The target, DNA polymerase subunit beta from the TACK group, presents a site where exposed aromatic and aliphatic side chains lie among charges of both signs. A binder has to cover the nonpolar surface while accommodating charged groups that are costly to remove from water. All structures and outcomes described here are computed, and none rests on a binding measurement.

Target sequence: MQRNIPEKIIKTIERLISELSKKYKIKEVYLFGSYAKGVWIKTSDIDLVVVSDDFEGIDFMTRLDIINRIIWEKRIRPFIEVIPLTPKELEEKKKYSAVIMDAKKYWIRIL

Starting minibinder, 94 residues: ERRRRRRRYRAILRRRAEYLRRNRHEMTRRDLRRILEYLAEVVDDDGDEDDEDDDELDALRYLIFMIRMFFEDGDGDEEDFARRLARFIERALQ

This is the structural model for those sequences.
Amino acid sequence: MQRNIPEKIIKTIERLISELSKKYKIKEVYLFGSYAKGVWIKTSDIDLVVVSDDFEGIDFMTRLDIINRIIWEKRIRPFIEVIPLTPKELEEKKKYSAVIMDAKKYWIRIL
Amino acid sequence: ERRRRRRRYRAILRRRAEYLRRNRHEMTRRDLRRILEYLAEVVDDDGDEDDEDDDELDALRYLIFMIRMFFEDGDGDEEDFARRLARFIERALQ
Repeated sequence: MQRNIPEKIIKTIERLISELSKKYKIKEVYLFGSYAKGVWIKTSDIDLVVVSDDFEGIDFMTRLDIINRIIWEKRIRPFIEVIPLTPKELEEKKKYSAVIMDAKKYWIRIL
Repeated sequence: ERRRRRRRYRAILRRRAEYLRRNRHEMTRRDLRRILEYLAEVVDDDGDEDDEDDDELDALRYLIFMIRMFFEDGDGDEEDFARRLARFIERALQ
């Protein structure tokens, strides 16, 4: 458990993982962005990479729609920005995505 | 003032949803870039801590995120994406 992340934020992330686990076998979860860097303010979004083999065969935008519907319907707050990837896609993005290449330098493994 | 700001955000969201629905067949990446830039300015101007529980502000932030992810993905179809955004806005305004 990361001590520099507010407990409320950890609990919100755990709630999302619990809801996603009803549909997907979640393999890895990484926290990045303001909360991982320790530069958050009260209005900061929560940024996650969520990794599952079960995303295979589901196009990226459809993954986002499904996950964000869960977040809105279950009223999970603060709002969480989820980047849902397969393990293979994560390895590719570590090499070619500016967002992931930066985030991996400091991200915190939650799951 | 807070009430006025929330009404403004709802108006912005409604106009964006209508624009997306009406123009989805002609949507371009340049159009999406303009929407992203506009929304980013709206959110930056109003980044007040008092709005922490504002669903409308969260919806604006989500739109910014979705558009960024559309560009990061690179393979997305503009028409399909416009439809997805409009549906999200409609859910957020319920």

The binder meets the target mainly through helices 3 and 4. Mutations always refer to the binder, and each design is made from, and compared with, the best design so far, called the parent.

Design 1 carries E49R, E52K and R84V and is predicted to bind more weakly. On helix 4, R84 forms salt bridges with target D59 and D65, hydrogen-bonds to T62 and lies against M61, whereas valine retains only contact with D65. That loss may contribute, although the two charge reversals in the loop before helix 3 cannot be excluded.

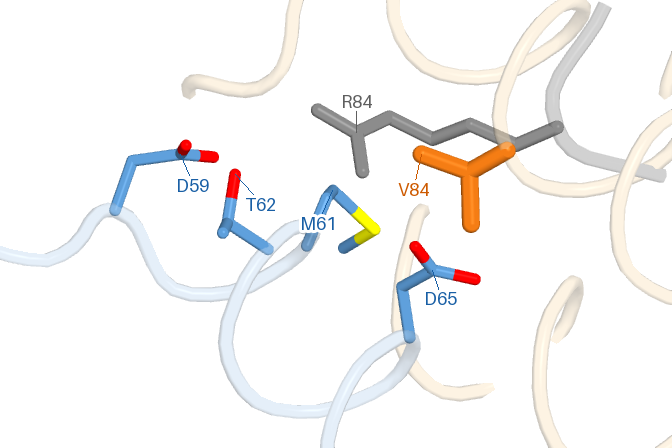
R84V beside target D59, M61, T62 and D65, with the old side chain gray, the new one orange and target residues blue. In every panel, a dashed line is a polar contact in that particular model; some don't hold up in repeat predictions, and the text doesn't count them.

Design 2 combines D58T, F70M and F81L, which are predicted to weaken binding greatly. In the parent, D58 pairs with target R77, while F81 rests on target M61 and F70 grazes it. The variant cannot be placed reliably, so its new contacts are unknown.

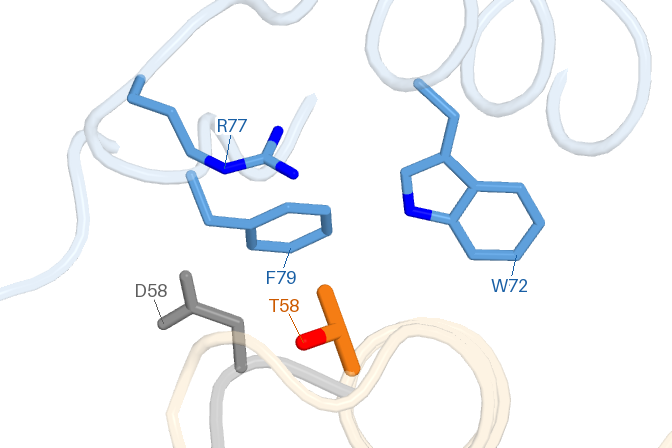
D58T near target W72, R77 and F79.

With Y62L and R91F, design 3 is predicted to bind more tightly. Leucine on helix 3 gives up the tyrosine's hydrogen bond to target N68 but still packs against N68 and F79. On helix 4, phenylalanine replaces an arginine that sat close to target R69, and it contacts R69, W72 and E73. Exchanging charge repulsion for packing plausibly helps, though neither mutation is tested alone. Both are carried forward in the new parent.

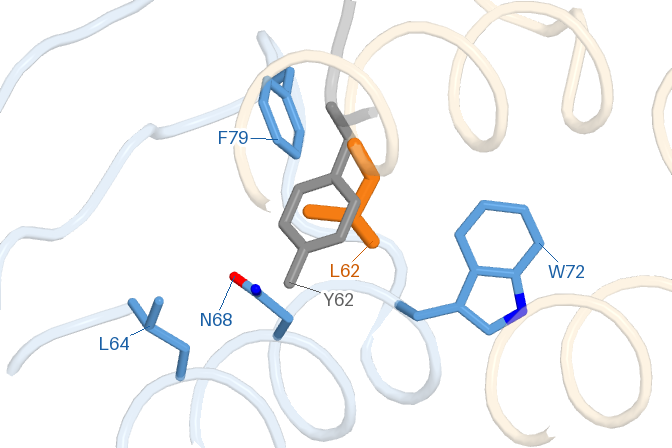
Y62L among target L64, N68, W72 and F79.

Design 4 introduces L62M, F65H and R84I and is predicted to bind much more weakly. Methionine reaches additional target residues, I71 and W72, but histidine loses the contact of F65 with target L64, despite hydrogen-bonding to the V82 backbone. Isoleucine keeps only target M61 among the arginine's partners. Binder F81 and F91 also lose contacts, suggesting disruption along helix 4.

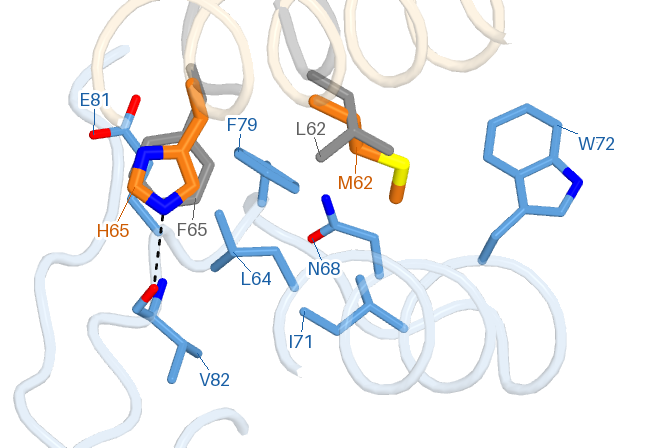
F65H and L62M with target L64, N68, I71, W72, F79, E81 and V82.

In design 5, E52Q and F70I are predicted to weaken binding. Residue 52 remains marginal to the interface, and isoleucine touches target M61 as phenylalanine does. Binder D50 loses its packing against target K42, but the contacts offer no clear explanation.

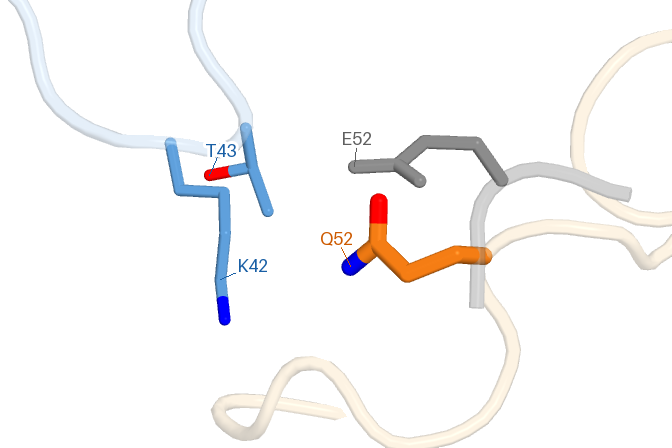
E52Q near target K42 and T43.

Design 6, with L62I and F70L, is predicted to bind about as tightly as the parent. Isoleucine keeps target N68 and F79 and adds W72, while leucine stays on target M61. New salt bridges elsewhere accompany some lost packing. These hydrophobic replacements appear tolerated together, but the parent is retained.

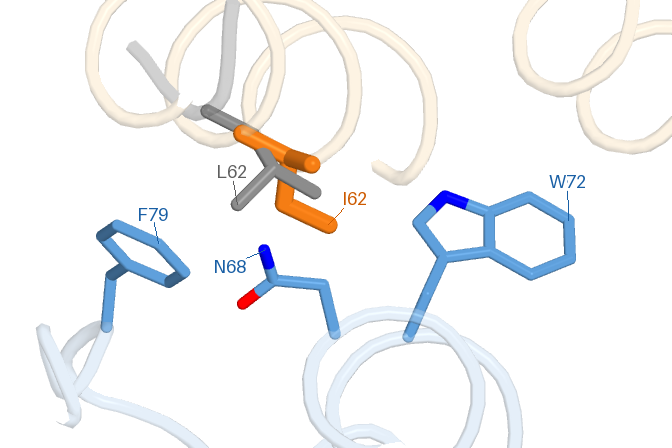
L62I beside target N68, W72 and F79.

The mutations of design 7, E52R, D55E and D73A, are predicted to weaken binding. Arginine gains contacts with target T43, R77 and P78. However, D55 pairs with both target R75 and R77, and the longer glutamate keeps only the R75 bridge. Alanine also largely withdraws from target F60. These losses may outweigh the added loop contacts.

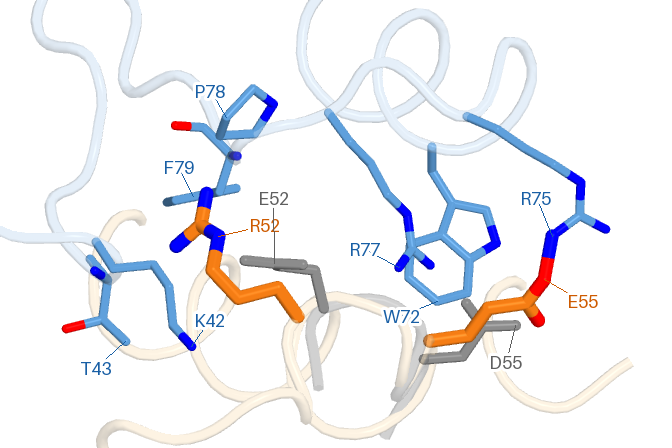
D55E and E52R with target T43, W72, R75, R77 and P78.

Design 8 contains E52W, R68P and A92E and is predicted to bind far more weakly. No reliable complex emerges. In the parent, R68 forms a salt bridge with target E81 and A92 touches target W72. Proline removes that positive charge and, lacking a backbone amide hydrogen, may also distort helix 3.

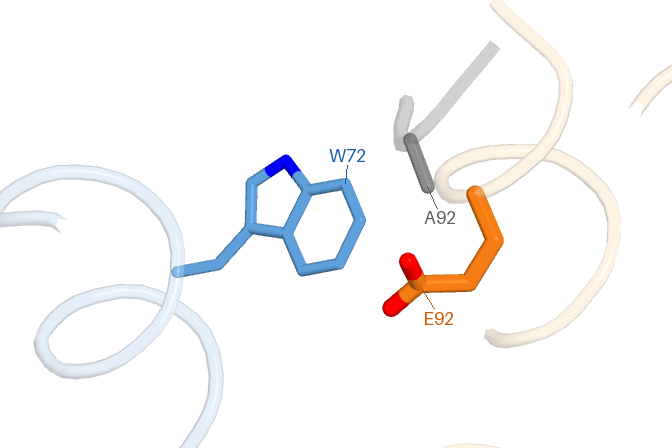
A92E beside target W72, with the variant laid onto the parent's pose.

Design 9 brings together D58V, R84L and A92Q and is predicted to bind much more tightly. Valine gives up the salt bridge to target R77 but still lies against that residue. Leucine likewise drops the polar interactions of R84 while covering target M61 and D65, and glutamine maintains contact with target W72. Elsewhere, binder D53 gains a salt bridge to target K8, and binder R61 engages target D45 and the T43 backbone.

Exposed salt bridges often yield little net energy because both partners must shed water, so well-fitted nonpolar contacts may serve as well or better. Leucine also favors helices more than the valine and isoleucine tried at 84, although no single mutation can be credited. This design becomes the parent.

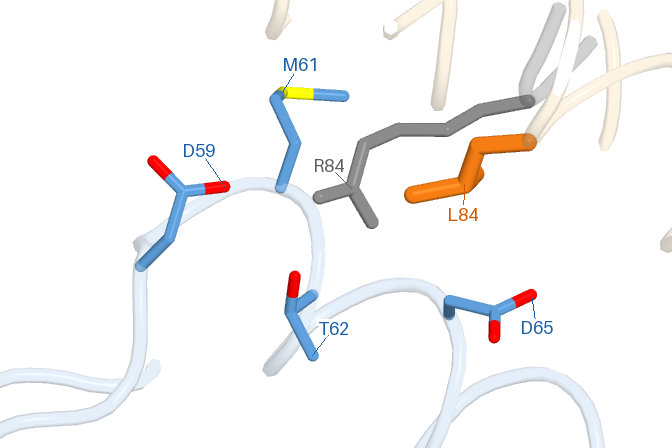
R84L with target D59, M61, T62 and D65.

In design 10, R68N and Q92I leave predicted binding essentially unchanged. Asparagine loses the salt bridge to target E81, and isoleucine takes over the contact with target W72. The bridge therefore seems dispensable in this combination. Neither mutation is kept.

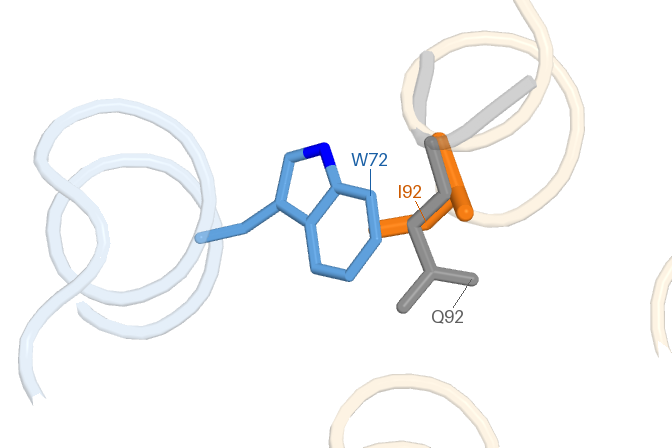
Q92I next to target W72.

Design 11 pairs D53I with F65M and is predicted to bind much more weakly. In the loop, D53 bridges to target K8 and makes a backbone hydrogen bond with R77, whereas isoleucine finds no lasting partner. Methionine keeps target F79 and E81 but not L64 or V82, suggesting that a flexible chain covers this patch less well than a flat ring.

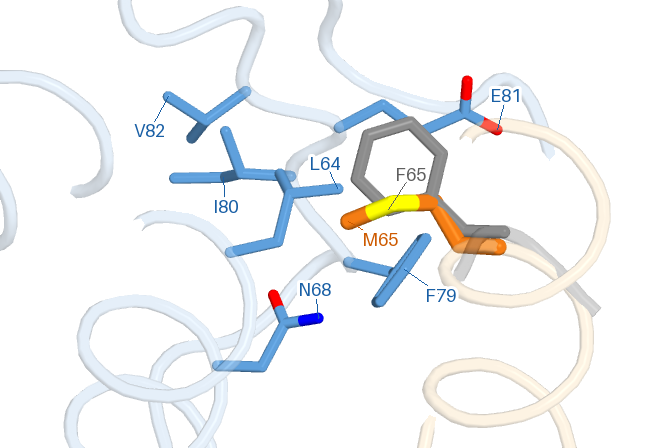
F65M among target L64, F79, E81 and V82.

D53W, F65Y and F88H, in design 12, are predicted to weaken binding. Tryptophan preserves the backbone hydrogen bond with target R77 but cannot form the K8 salt bridge. Tyrosine gains a hydrogen bond to the target V82 backbone and loses L64. Histidine on helix 4 retains target N68 and R69 and hydrogen-bonds to D65. The added polar bonds apparently fail to repay the losses.

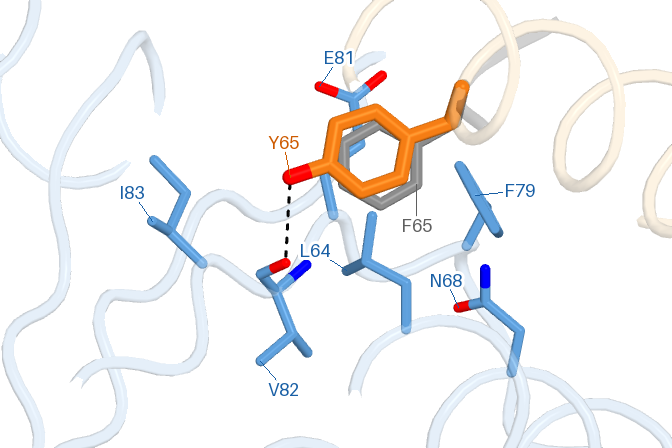
F65Y with target L64, F79, E81 and V82.

Design 13 carries F65L, D73W and F91L and is predicted to bind more weakly. Tryptophan extends from target F60 onto I83, K93, S97, V99 and I100. Meanwhile, L65 loses target L64 and V82, and L91 exchanges target W72 for E73. A wider footprint at one end may not compensate for removing both phenyl rings.

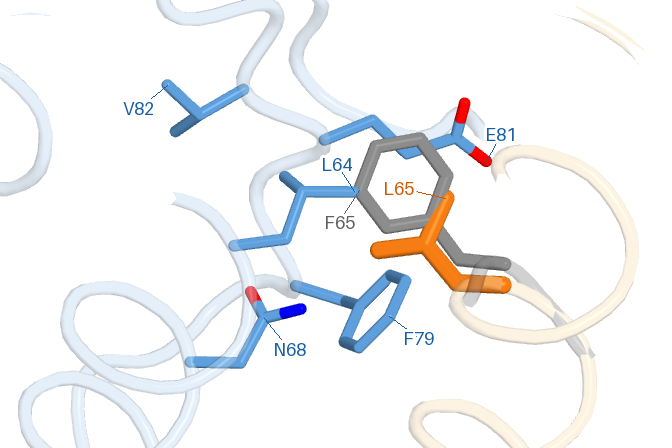
F65L beside target L64, F79, E81 and V82.

For design 14, with D53W and F88D, predicted binding is about the same as the parent's. Tryptophan trades the salt bridge with target K8 for packing on T43, P78 and F79. Aspartate replaces the ring's packing with a salt bridge to target R69, but approaches the like charge of D65. Gains and losses may cancel, and the parent stays.

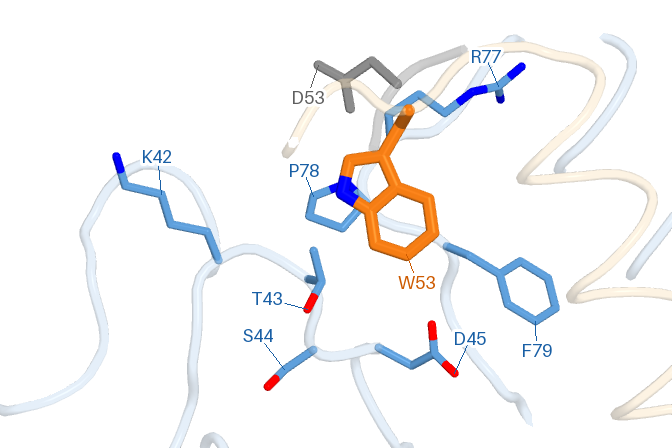
D53W near target T43, R77, P78 and F79.

Design 15 combines F65L, F91M and Q92H and is predicted to bind far more weakly. It removes the ring that covers target L64 and V82 and alters both helix 4 contacts with target W72. Disturbing both patches may be too costly, but the modelled placement is too uncertain to show how.

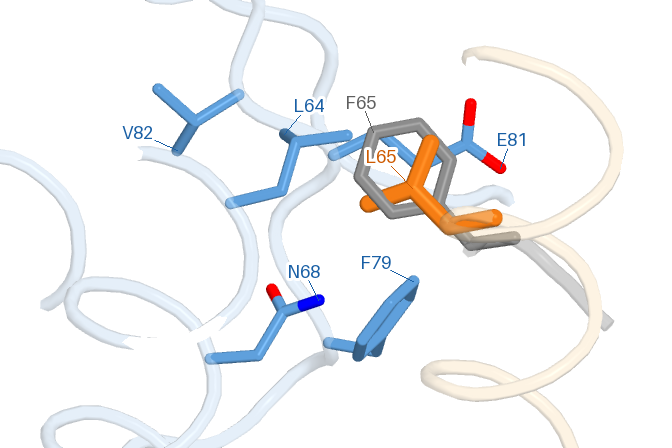
F65L with target L64, N68, F79, E81 and V82.

In design 16, D50N, E52Y and A59L are predicted to weaken binding sharply. The loop positions make little contact before or after, and leucine touches target W72 as alanine does. Binder F91, however, loses W72, and binder D53 loses target K8. Crowding around the tryptophan and reduced negative charge in the loop are both possible causes.

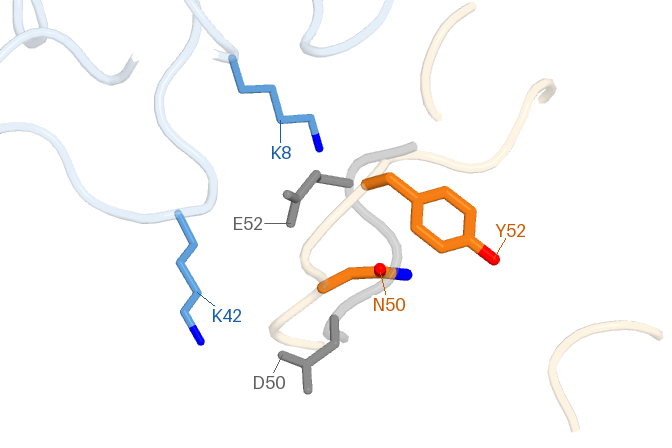
E52Y and D50N near target K8 and K42.

Design 17, containing D55E, F65M and R68Y, is predicted to bind much more weakly. The original residues supply salt bridges to target R75, R77 and E81, together with packing around L64 and F79. Without a dependable model of the complex, the effect cannot be assigned among them.

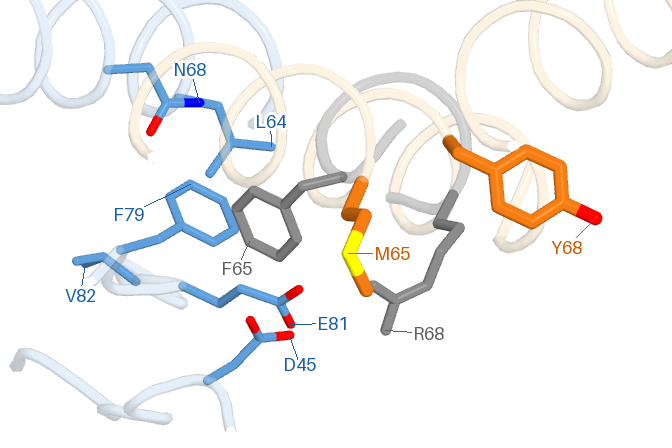
F65M and R68Y, laid onto the parent's pose, with target D45, L64, F79 and E81.

V58I, F70L and F88Y make up design 18 and are predicted to weaken binding greatly. The parent residues contact target R77, M61 and the N68/R69 pair, respectively. The variant has no well-defined placement, and the contacts do not explain why such conservative changes cost so much, particularly as F70L is tolerated in design 6.

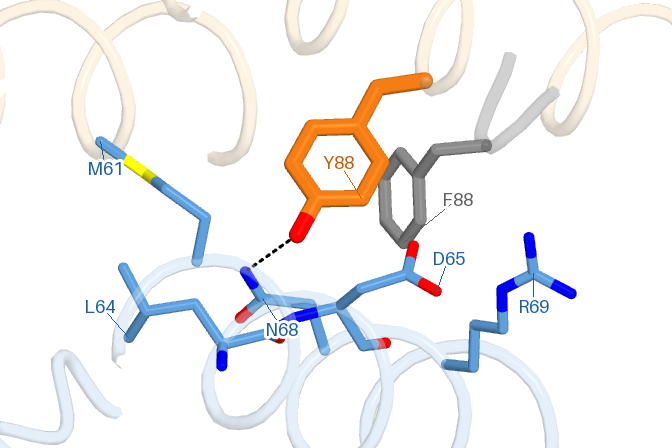
F88Y among target D65, N68 and R69.

Design 19 introduces D50E, F70I and L84M and is predicted to bind far more weakly. In the parent, D50 only brushes target K42, while F70 and L84 both rest on target M61. Reshaping two neighbors of that methionine may spoil their joint fit, although no trustworthy pose is available to confirm it.

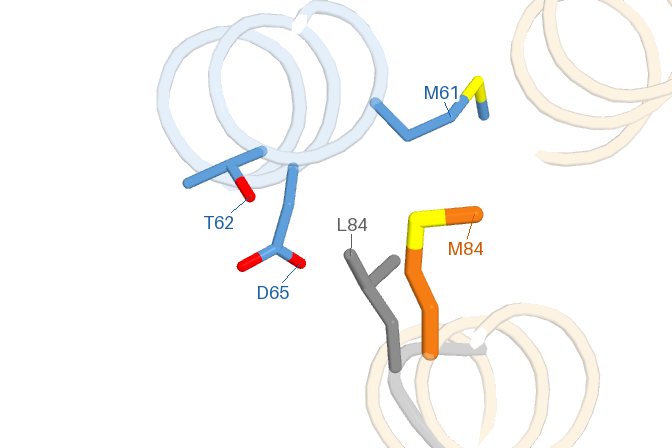
L84M, laid onto the parent's pose, beside target M61, T62 and D65.

The best design overall is design 9, which carries D58V, Y62L, R84L, R91F and A92Q and is predicted to bind much more tightly than the starting binder, with a confidently modelled interface.

Final sequence: ERRRRRRRYRAILRRRAEYLRRNRHEMTRRDLRRILEYLAEVVDDDGDEDDEDDDELVALRLLIFMIRMFFEDGDGDEEDFARLLARFIEFQLQ

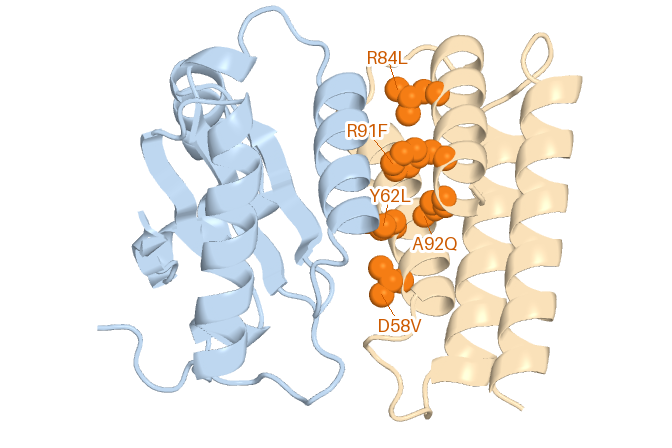
The final complex, with the target pale blue, the binder pale orange and side chains that differ from the start as orange spheres.

The predictions favor a hydrophobic face across helices 3 and 4, bordered by complementary charges. On helix 3, an aliphatic residue at 62 suits target N68, W72 and F79, and phenylalanine at 65 spans target L64, F79, E81 and V82. Every design that replaces F65 is predicted to bind more weakly, though always alongside other mutations. Binder M69 covers target F60 and L64, while binder F70, F81 and L84 surround target M61. A small A59 and an aromatic F91 meet target W72, and binder V58 lies against target R77.

At the border, the favored arrangement places binder D55 by target R75 and R77, binder D53 by target K8, and binder R61 by target D45. Binder positions 53, 68, 88 and 92 accept quite different side chains in some combinations. The predictions argue against a positive charge facing target R69, proline within helix 3, stripping acidic residues from the loop at 50 and 52, and gaining hydrogen bonds or peripheral contacts at the expense of the central aromatic packing.